The target is the sulfur carrier subunit of molybdopterin synthase from Rhodopirellula: MNEPRSIEVLLFAGASEAADGADRVIVQSHENTTASDLMKQLADQYAALAPLAQRSRLAIDQKYVSPSHVIQPGAEVALIPPVSGG

The starting binder is an antibody Fv with two chains, VH and VL: VH: EVQLVQSGAEVKKPGESLKISCKGSGYSFVYKWLGWVRQMPGKGLEWMGMIFALDSETYYSEKFKVQVTISADKSISTAYLQWSSLKASDTAMYYCARGTHNPYLNFAYWGQGTLVTVSS VL: DIVMTQTPLSLSVTPGQPASISCRSSQSLLHNNGKNYLHWYLQKPGQSPQLLIYEASNRASGVPDRFSGSGSGTDFTLKISRVEAEDVGVYYCMQSLKKQFTFGQGTKVEIK

The two are predicted to dock like this:
Amino acid sequence: MNEPRSIEVLLFAGASEAADGADRVIVQSHENTTASDLMKQLADQYAALAPLAQRSRLAIDQKYVSPSHVIQPGAEVALIPPVSGG
Amino acid sequence: EVQLVQSGAEVKKPGESLKISCKGSGYSFVYKWLGWVRQMPGKGLEWMGMIFALDSETYYSEKFKVQVTISADKSISTAYLQWSSLKASDTAMYYCARGTHNPYLNFAYWGQGTLVTVSS
Amino acid sequence: DIVMTQTPLSLSVTPGQPASISCRSSQSLLHNNGKNYLHWYLQKPGQSPQLLIYEASNRASGVPDRFSGSGSGTDFTLKISRVEAEDVGVYYCMQSLKKQFTFGQGTKVEIK
């Protein structure tokens, strides 16, 4: 049984632009959310980010993580959009 | 406020090593690309390369890739440009400049420059 | 490497008059996303470069509206509608579409 939990996700570059210039979004989630779970929740809750999320990576506490990585309380979460151009 | 503060001017002799630094503040250092640009005396700007401090992914200009090493220490928000053996032709002004997450975007913020003088 | 060719290389302007600088690239700078990865910088005497225009036509924060950029593909223009004394320096275009980012040779703008 996973308790409700809000997770703040930092946005940069094209992701920030897609979110009308926002530096971050709040994703409604749960305890024991994995990186892959969070990406799905982000895409479901923020339609403007969904295309980018599919091609983006999460950085947790300033490291790229595997899809199965469990996001700890208080972790810094950032959405790193794909490189455009070139 | 975004700031890029570079290490001070250097006077060196040919064959000496050198490592100059660029410390970023006022932004999320690890999530932005940082580039190095050379300007030889009386000449234009030349892109040397860039680094993403999160994972140290680096790109070098072909002209510079065997001549310099670009590195970063994300724990102190600092990038470095390094020579193992300086030449007189390395005499120039060296700028660091902050890009964005996308390495193919512009450089909106620049350091003050580090003058490197290499003479016998 | 993408070659960036600026013309003129030097420009002497009477204060209050317009100025125009051309930048031509050897390859198209237009990306599939509709953006041109072409930027303009000004380096005032004794200063670091500063961003004026990004993605061909967008003014950077704090840049006066007398500066405008236009063009697409391989041909780009920077215009100054009325040159002021503080606009003196060397103007550079730069492409960031492909690795081996390249600058134009620079255009020196002086007041006559």

The site on the target centres on a hydrophobic patch around Phe12, Ala59, Ala78 and Ile80, with Glu17, Gln62, Tyr64 and Glu76 nearby. It continues along the target's C-terminal tail, from Pro81 to Gly86. Residues are numbered sequentially along each chain, without an antibody numbering scheme. Every structure here, and every gain, loss or tie in binding, is computed rather than measured.

Each variant is compared with the working design, the best so far, which at first is the starting Fv.

## VH 30 and VL 31

Which way does predicted affinity move with asparagine in place of VH Val30 and leucine in place of VL His31? Sharply downward, so the starting design stays.

VH Val30 rests against the target's Gln62, while VL His31 lies against Gly85 in the tail and hydrogen-bonds to its backbone. Leucine's side chain cannot make that bond, and asparagine makes a nonpolar contact polar. Either could hurt, but the variant has no reliable bound structure to show which.

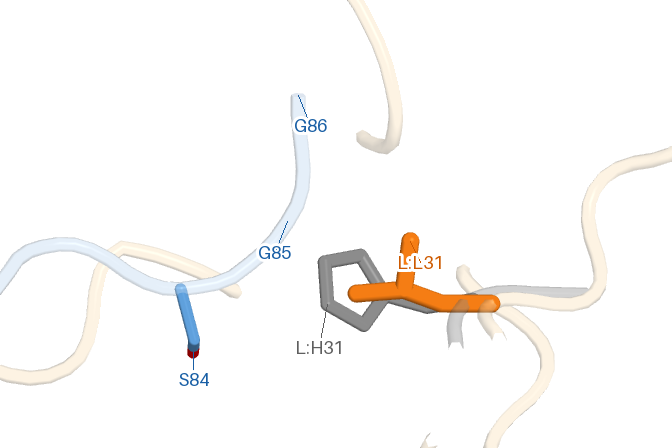
Leucine in place of VL His31 near target Ser84, Gly85 and Gly86, with the old side chain gray, the new one orange and the target's residues blue. Here and below, any dashes link polar atoms that lie close in one sampled model; a bond that most other predictions lack is treated as absent in the text.

## VH 101 and VL 98

Suppose the working design acquires phenylalanine in place of VH His101 and threonine in place of VL Lys98: where does binding go? Upward, the prediction says, and both mutations are carried forward.

VH His101 touches only Ala13 and Pro81 of the target. Phenylalanine keeps those and adds Phe12, Ile80 and Val83, nonpolar partners that suit its ring. Nearby, VH Tyr104 trades target Val83 for Ser84. Neither residue at VL 98 makes a lasting target contact, so the added packing is the likelier explanation, though the pair is not tested separately.

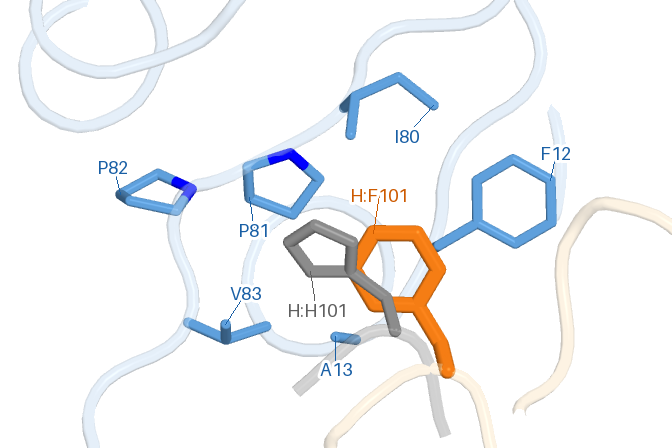
Phenylalanine in place of VH His101, with target Phe12, Ala13, Ile80, Pro81 and Val83.

## VH 31 and 101

True or false: methionine in place of VH Tyr31, with tryptophan in place of VH Phe101, loosens predicted binding? True, and by a wide margin. Neither is kept.

VH Tyr31 covers the target's Phe12, Ala78 and Ile80 and hydrogen-bonds to Glu76. Methionine has neither the ring nor the hydroxyl, and tryptophan may be too large for the space VH Phe101 fills. Both ideas are inferences, since the variant cannot be placed on the target with confidence.

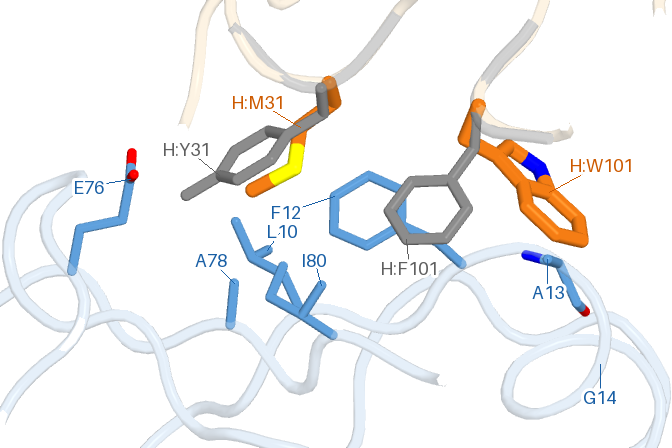
Methionine in place of VH Tyr31 and tryptophan in place of VH Phe101, overlaid on the earlier pose with target Phe12, Ala13, Glu76 and Ile80.

## VH 102 and 104

Does a variant with valine in place of VH Asn102 and leucine in place of VH Tyr104 gain or lose affinity? It is predicted to lose affinity, and the working design stands.

VH Asn102 only grazes the target's tail, whereas valine sits against Pro81, Pro82 and Val83 and makes a backbone hydrogen bond with Gly14. The binder shifts, bringing VH Trp33 to target Val83, VH Phe52 to target Ile80 and VL Lys35 to target Glu17. But VH Tyr104 lies along the tail's last three residues and hydrogen-bonds to both glycines, while leucine just brushes Ser84. That loss may outweigh the new contacts.

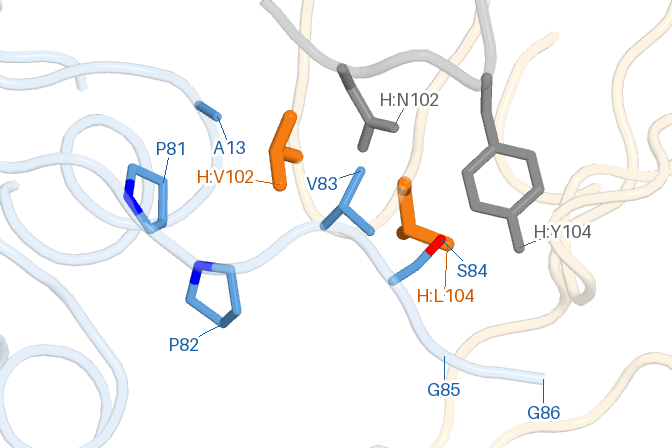
Valine in place of VH Asn102 and leucine in place of VH Tyr104, with target Ala13 and Pro81 through Gly86.

## VH 55 and VL 97

Do proline in place of VH Asp55 and isoleucine in place of VL Leu97 weaken or strengthen binding? They greatly weaken modelled binding and are dropped.

VH Asp55 leans on target Tyr64, and VL Leu97 hardly reaches target Gly86. No convincing complex emerges for the variant. Proline restricts the backbone and could distort the CDR-H2 loop, although the VL mutation may share the blame.

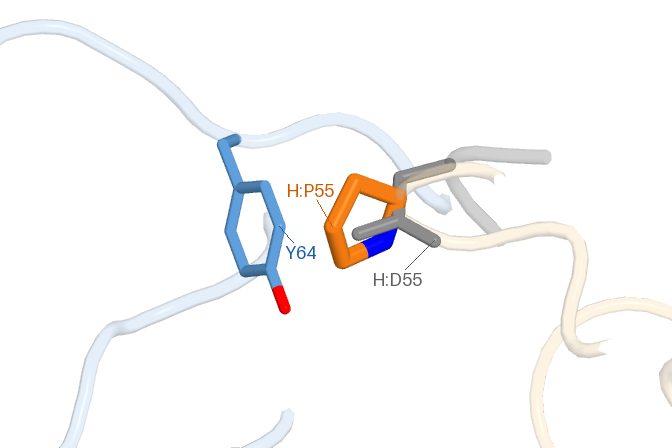
Proline in place of VH Asp55, beside target Tyr64.

## VH 55 and 102

In which direction does computed affinity move with arginine in place of VH Asp55 and glutamine in place of VH Asn102? Far downward, leaving the working design unchanged.

Arginine reverses the charge and adds bulk beside target Tyr64. Glutamine lengthens a side chain that only skims target Val83 and Ser84. The variant's placement is too uncertain to read contacts from. Both variants lacking VH Asp55 fare badly, which suggests it matters, but each carries a second mutation.

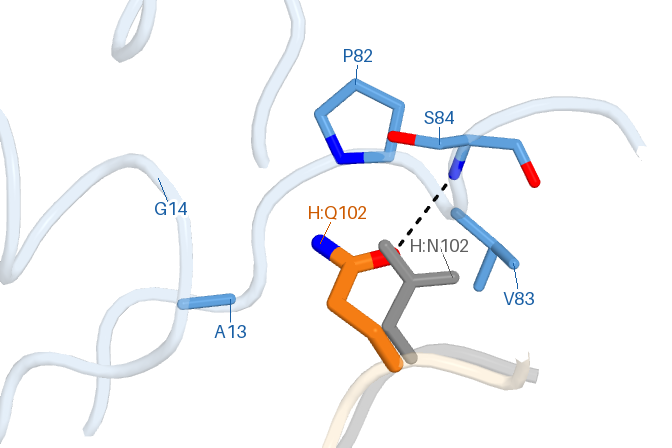
Glutamine in place of VH Asn102, with target Ala13, Gly14, Pro82, Val83 and Ser84.

## VH 54 and 101

If the working design takes threonine in place of VH Leu54 and glutamate in place of VH Phe101, what happens to binding? It is expected to fall steeply, so both are left behind.

VH Leu54 nestles among the target's Ala59, Gln62, Tyr64 and Ile80, and VH Phe101 covers the adjoining nonpolar surface. Threonine is shorter and more polar than leucine, and glutamate's charge is costly to bury. Two hydrophobic contacts probably suffer at once, though there is no dependable structure to confirm it.

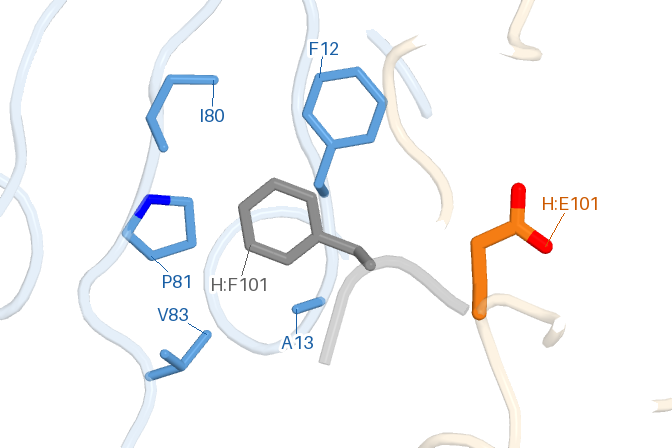
Glutamate in place of VH Phe101, overlaid on the earlier pose with target Phe12, Ala13, Ile80, Pro81 and Val83.

## VH 54

Is it true or false that histidine in place of VH Leu54 makes the binder hold less tightly? True: predicted binding is much weaker, and leucine stays.

This mutation comes alone, so the loss belongs to this position. Leucine's four target partners give way to no clear binding arrangement. A flat, polar imidazole seems a poor substitute for a branched hydrocarbon next to target Ala59 and Ile80.

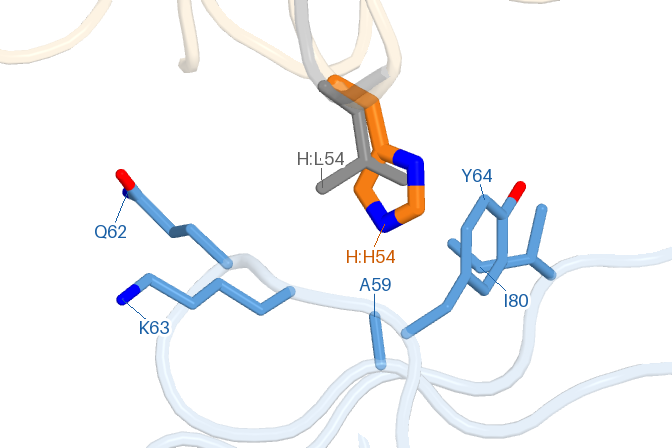
Histidine in place of VH Leu54, overlaid on the earlier pose with target Ala59, Gln62, Tyr64 and Ile80.

## Tryptophan at VH 31

Is affinity gained or lost with tryptophan in place of VH Tyr31? A great deal is lost in the prediction, and tyrosine remains.

Tryptophan is still aromatic, yet the variant finds no trustworthy fit. Its double ring may be too bulky where tyrosine meets the target's Phe12, Ala78 and Ile80, and it has no hydroxyl to offer Glu76.

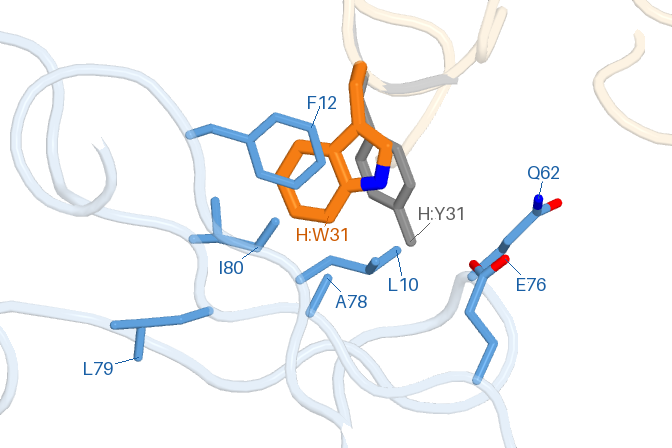
Tryptophan in place of VH Tyr31, overlaid on the earlier pose with target Phe12, Glu76, Ala78 and Ile80.

## VH 101

Does leucine in place of VH Phe101 strengthen or weaken binding? It weakens computed binding and is not adopted.

Where phenylalanine spreads across the target's hydrophobic patch, leucine makes only glancing contact with Ala13. VH Tyr104 also loses its packing against the tail's glycines. VH Trp33, VH Phe52 and VL Lys35 pick up target Val83, Ile80 and Glu17 respectively, apparently without making up the difference. Being hydrophobic seems insufficient here, and a flat ring may matter.

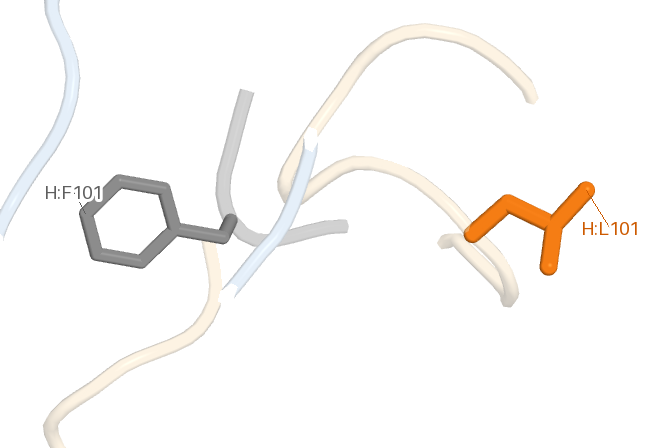
Leucine in place of VH Phe101, with the old binder overlaid on the new pose and no target residue drawn.

## Phenylalanine at VH 31

Which way does modelled affinity go with phenylalanine in place of VH Tyr31? Downward, so the working design keeps its tyrosine.

The mutation removes only the hydroxyl. The ring still meets the target's Phe12, Ala78 and Ile80 and touches Glu76, but the hydrogen bond to Glu76 is gone, which likely explains the loss. The penalty is milder than with tryptophan, suggesting that ring size and hydroxyl both count.

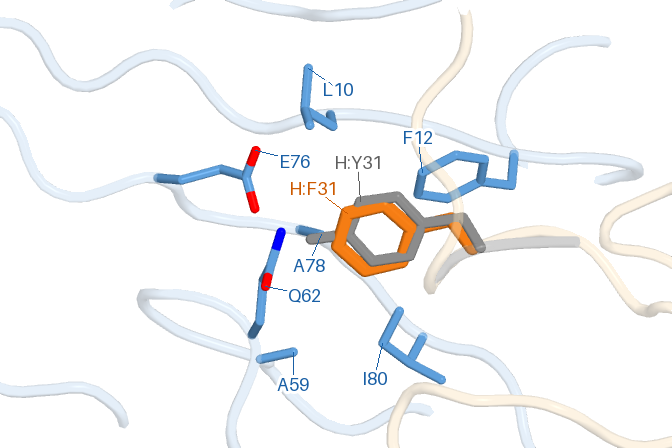
Phenylalanine in place of VH Tyr31, with target Phe12, Glu76, Ala78 and Ile80.

## VH 101 and 103

Imagine histidine in place of VH Phe101 and arginine in place of VH Pro103: which way would binding move? Upward, by prediction, and this becomes the working design.

Proline rests on target Val83, whereas arginine forms a salt bridge with Glu17 on the target's helix. The binder shifts, and histidine, the starting residue at VH 101, takes on a new role. It hydrogen-bonds to the target backbone at Leu11, pairs backbone to backbone with Ala13, and touches Phe12 and Asp23.

VH Tyr104 leaves the tail for target Ala13, while VH Trp33 and Phe52 settle on target Val83 and Ile80. Arginine may favor an orientation that puts histidine's polar ring to use, but the gain belongs to the pair.

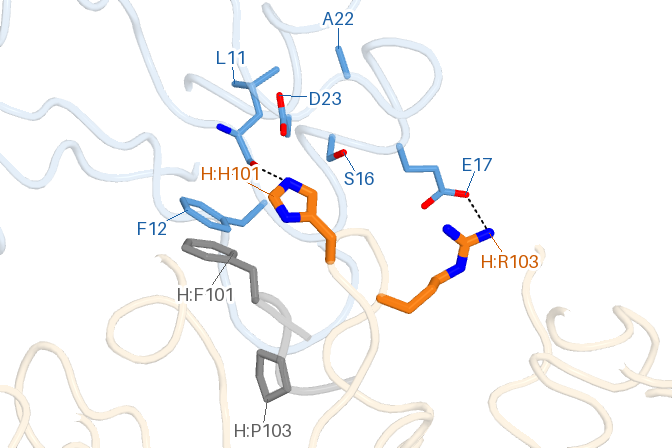
Histidine in place of VH Phe101 and arginine in place of VH Pro103, with the old binder overlaid on the new pose beside target Leu11, Phe12, Glu17 and Asp23.

## VH 104

True or false: with tryptophan in place of VH Tyr104, the variant binds less tightly than the working design? False. It is predicted to bind more tightly, and tryptophan is carried forward.

In the shifted orientation, tyrosine contacts the target's Phe12 and Ala13. Tryptophan holds both and extends to Pro81 and Val83. Its larger ring probably helps by covering nonpolar surface that phenylalanine at VH 101 occupies in the earlier orientation.

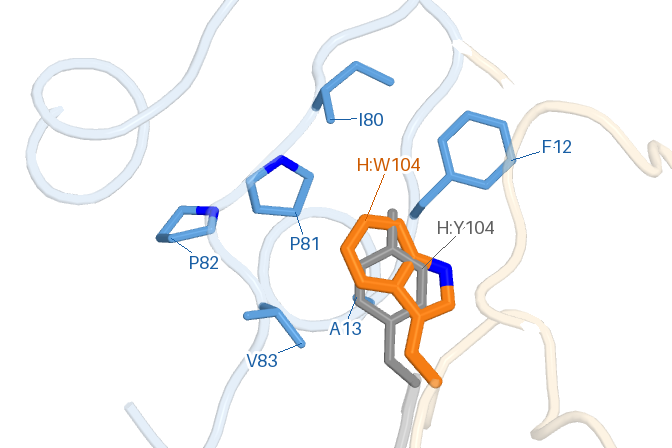
Tryptophan in place of VH Tyr104, with target Phe12, Ala13, Pro81 and Val83.

## VH 102

Does lysine in place of VH Asn102 bring a gain or a loss of affinity? Neither: predicted affinity is about the same, and asparagine stays.

Asparagine now hydrogen-bonds to target Ser16. Lysine instead reaches target Gly21, lying against it and bonding to its backbone. One polar contact replaces another in what looks like an even trade.

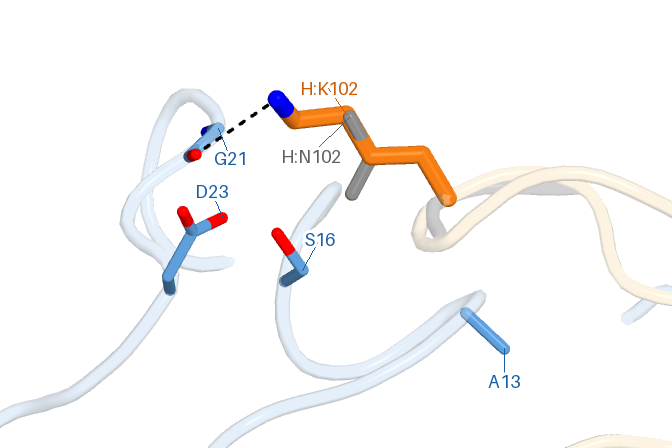
Lysine in place of VH Asn102, with target Ala13, Ser16, Gly21 and Asp23.

## VH 54 and VL 37

Is binding weakened or strengthened by tryptophan in place of VH Leu54 and asparagine in place of VL Tyr37? It is heavily weakened in the prediction, and neither mutation is kept.

VL Tyr37 has only faint contact with target Ser84 and Gly85, while VH Leu54 still sits among target Ala59, Gln62, Tyr64 and Ile80. The variant yields no credible complex. Crowding by tryptophan would fit the poor showing of the other replacements for this leucine, but the VL mutation may contribute.

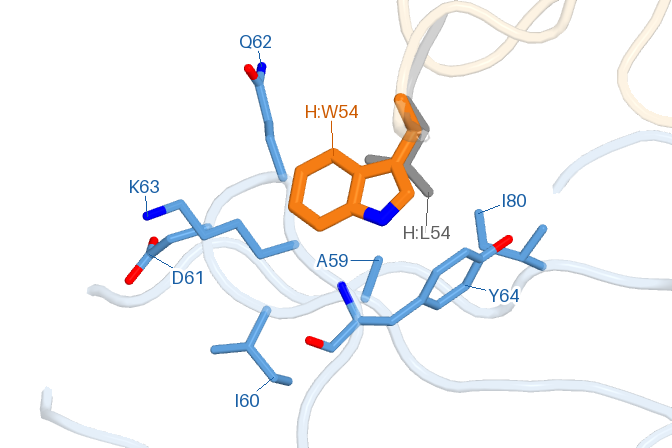
Tryptophan in place of VH Leu54, overlaid on the earlier pose with target Ala59, Gln62, Tyr64 and Ile80.

## What this target wants

The best design of the series is the variant that introduces VH Trp104: VH: EVQLVQSGAEVKKPGESLKISCKGSGYSFVYKWLGWVRQMPGKGLEWMGMIFALDSETYYSEKFKVQVTISADKSISTAYLQWSSLKASDTAMYYCARGTHNRWLNFAYWGQGTLVTVSS VL: DIVMTQTPLSLSVTPGQPASISCRSSQSLLHNNGKNYLHWYLQKPGQSPQLLIYEASNRASGVPDRFSGSGSGTDFTLKISRVEAEDVGVYYCMQSLTKQFTFGQGTKVEIK

It differs from the start by arginine in place of VH Pro103, tryptophan in place of VH Tyr104 and threonine in place of VL Lys98. Its predicted binding is far better than the starting design's, and its interface is modelled with moderate confidence.

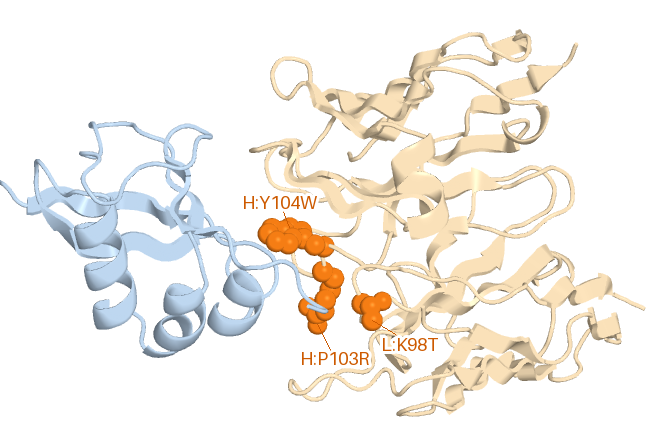
The whole final complex, with the target pale blue, the binder pale orange and the side chains that differ from the start as orange spheres.

The predictions favor an interface carried mainly by VH. They call for tyrosine at VH 31, with its ring on the target's hydrophobic patch and its hydroxyl on Glu76, and leucine at VH 54, fitted against target Ala59, Tyr64 and Ile80. In CDR-H3 they favor a combination: histidine at VH 101 bonding to the target's Leu11 backbone and Asp23, arginine at VH 103 pairing with target Glu17, and tryptophan at VH 104 spanning target Phe12, Ala13, Pro81 and Val83. VH 102 accepts either asparagine or lysine. VL contributes His31 against target Gly85 and Lys35 as a second positive partner for Glu17.

The predictions argue against enlarging VH Tyr31 or removing its hydroxyl, against histidine at VH 54 and against leucine at VH 101. Other replacements for VH Leu54, and proline or arginine at VH 55, also look risky, though that evidence comes from paired mutations. Overall, they favor nonpolar side chains closely sized to the central patch, with hydrogen bonds and positive charge matched to its rim.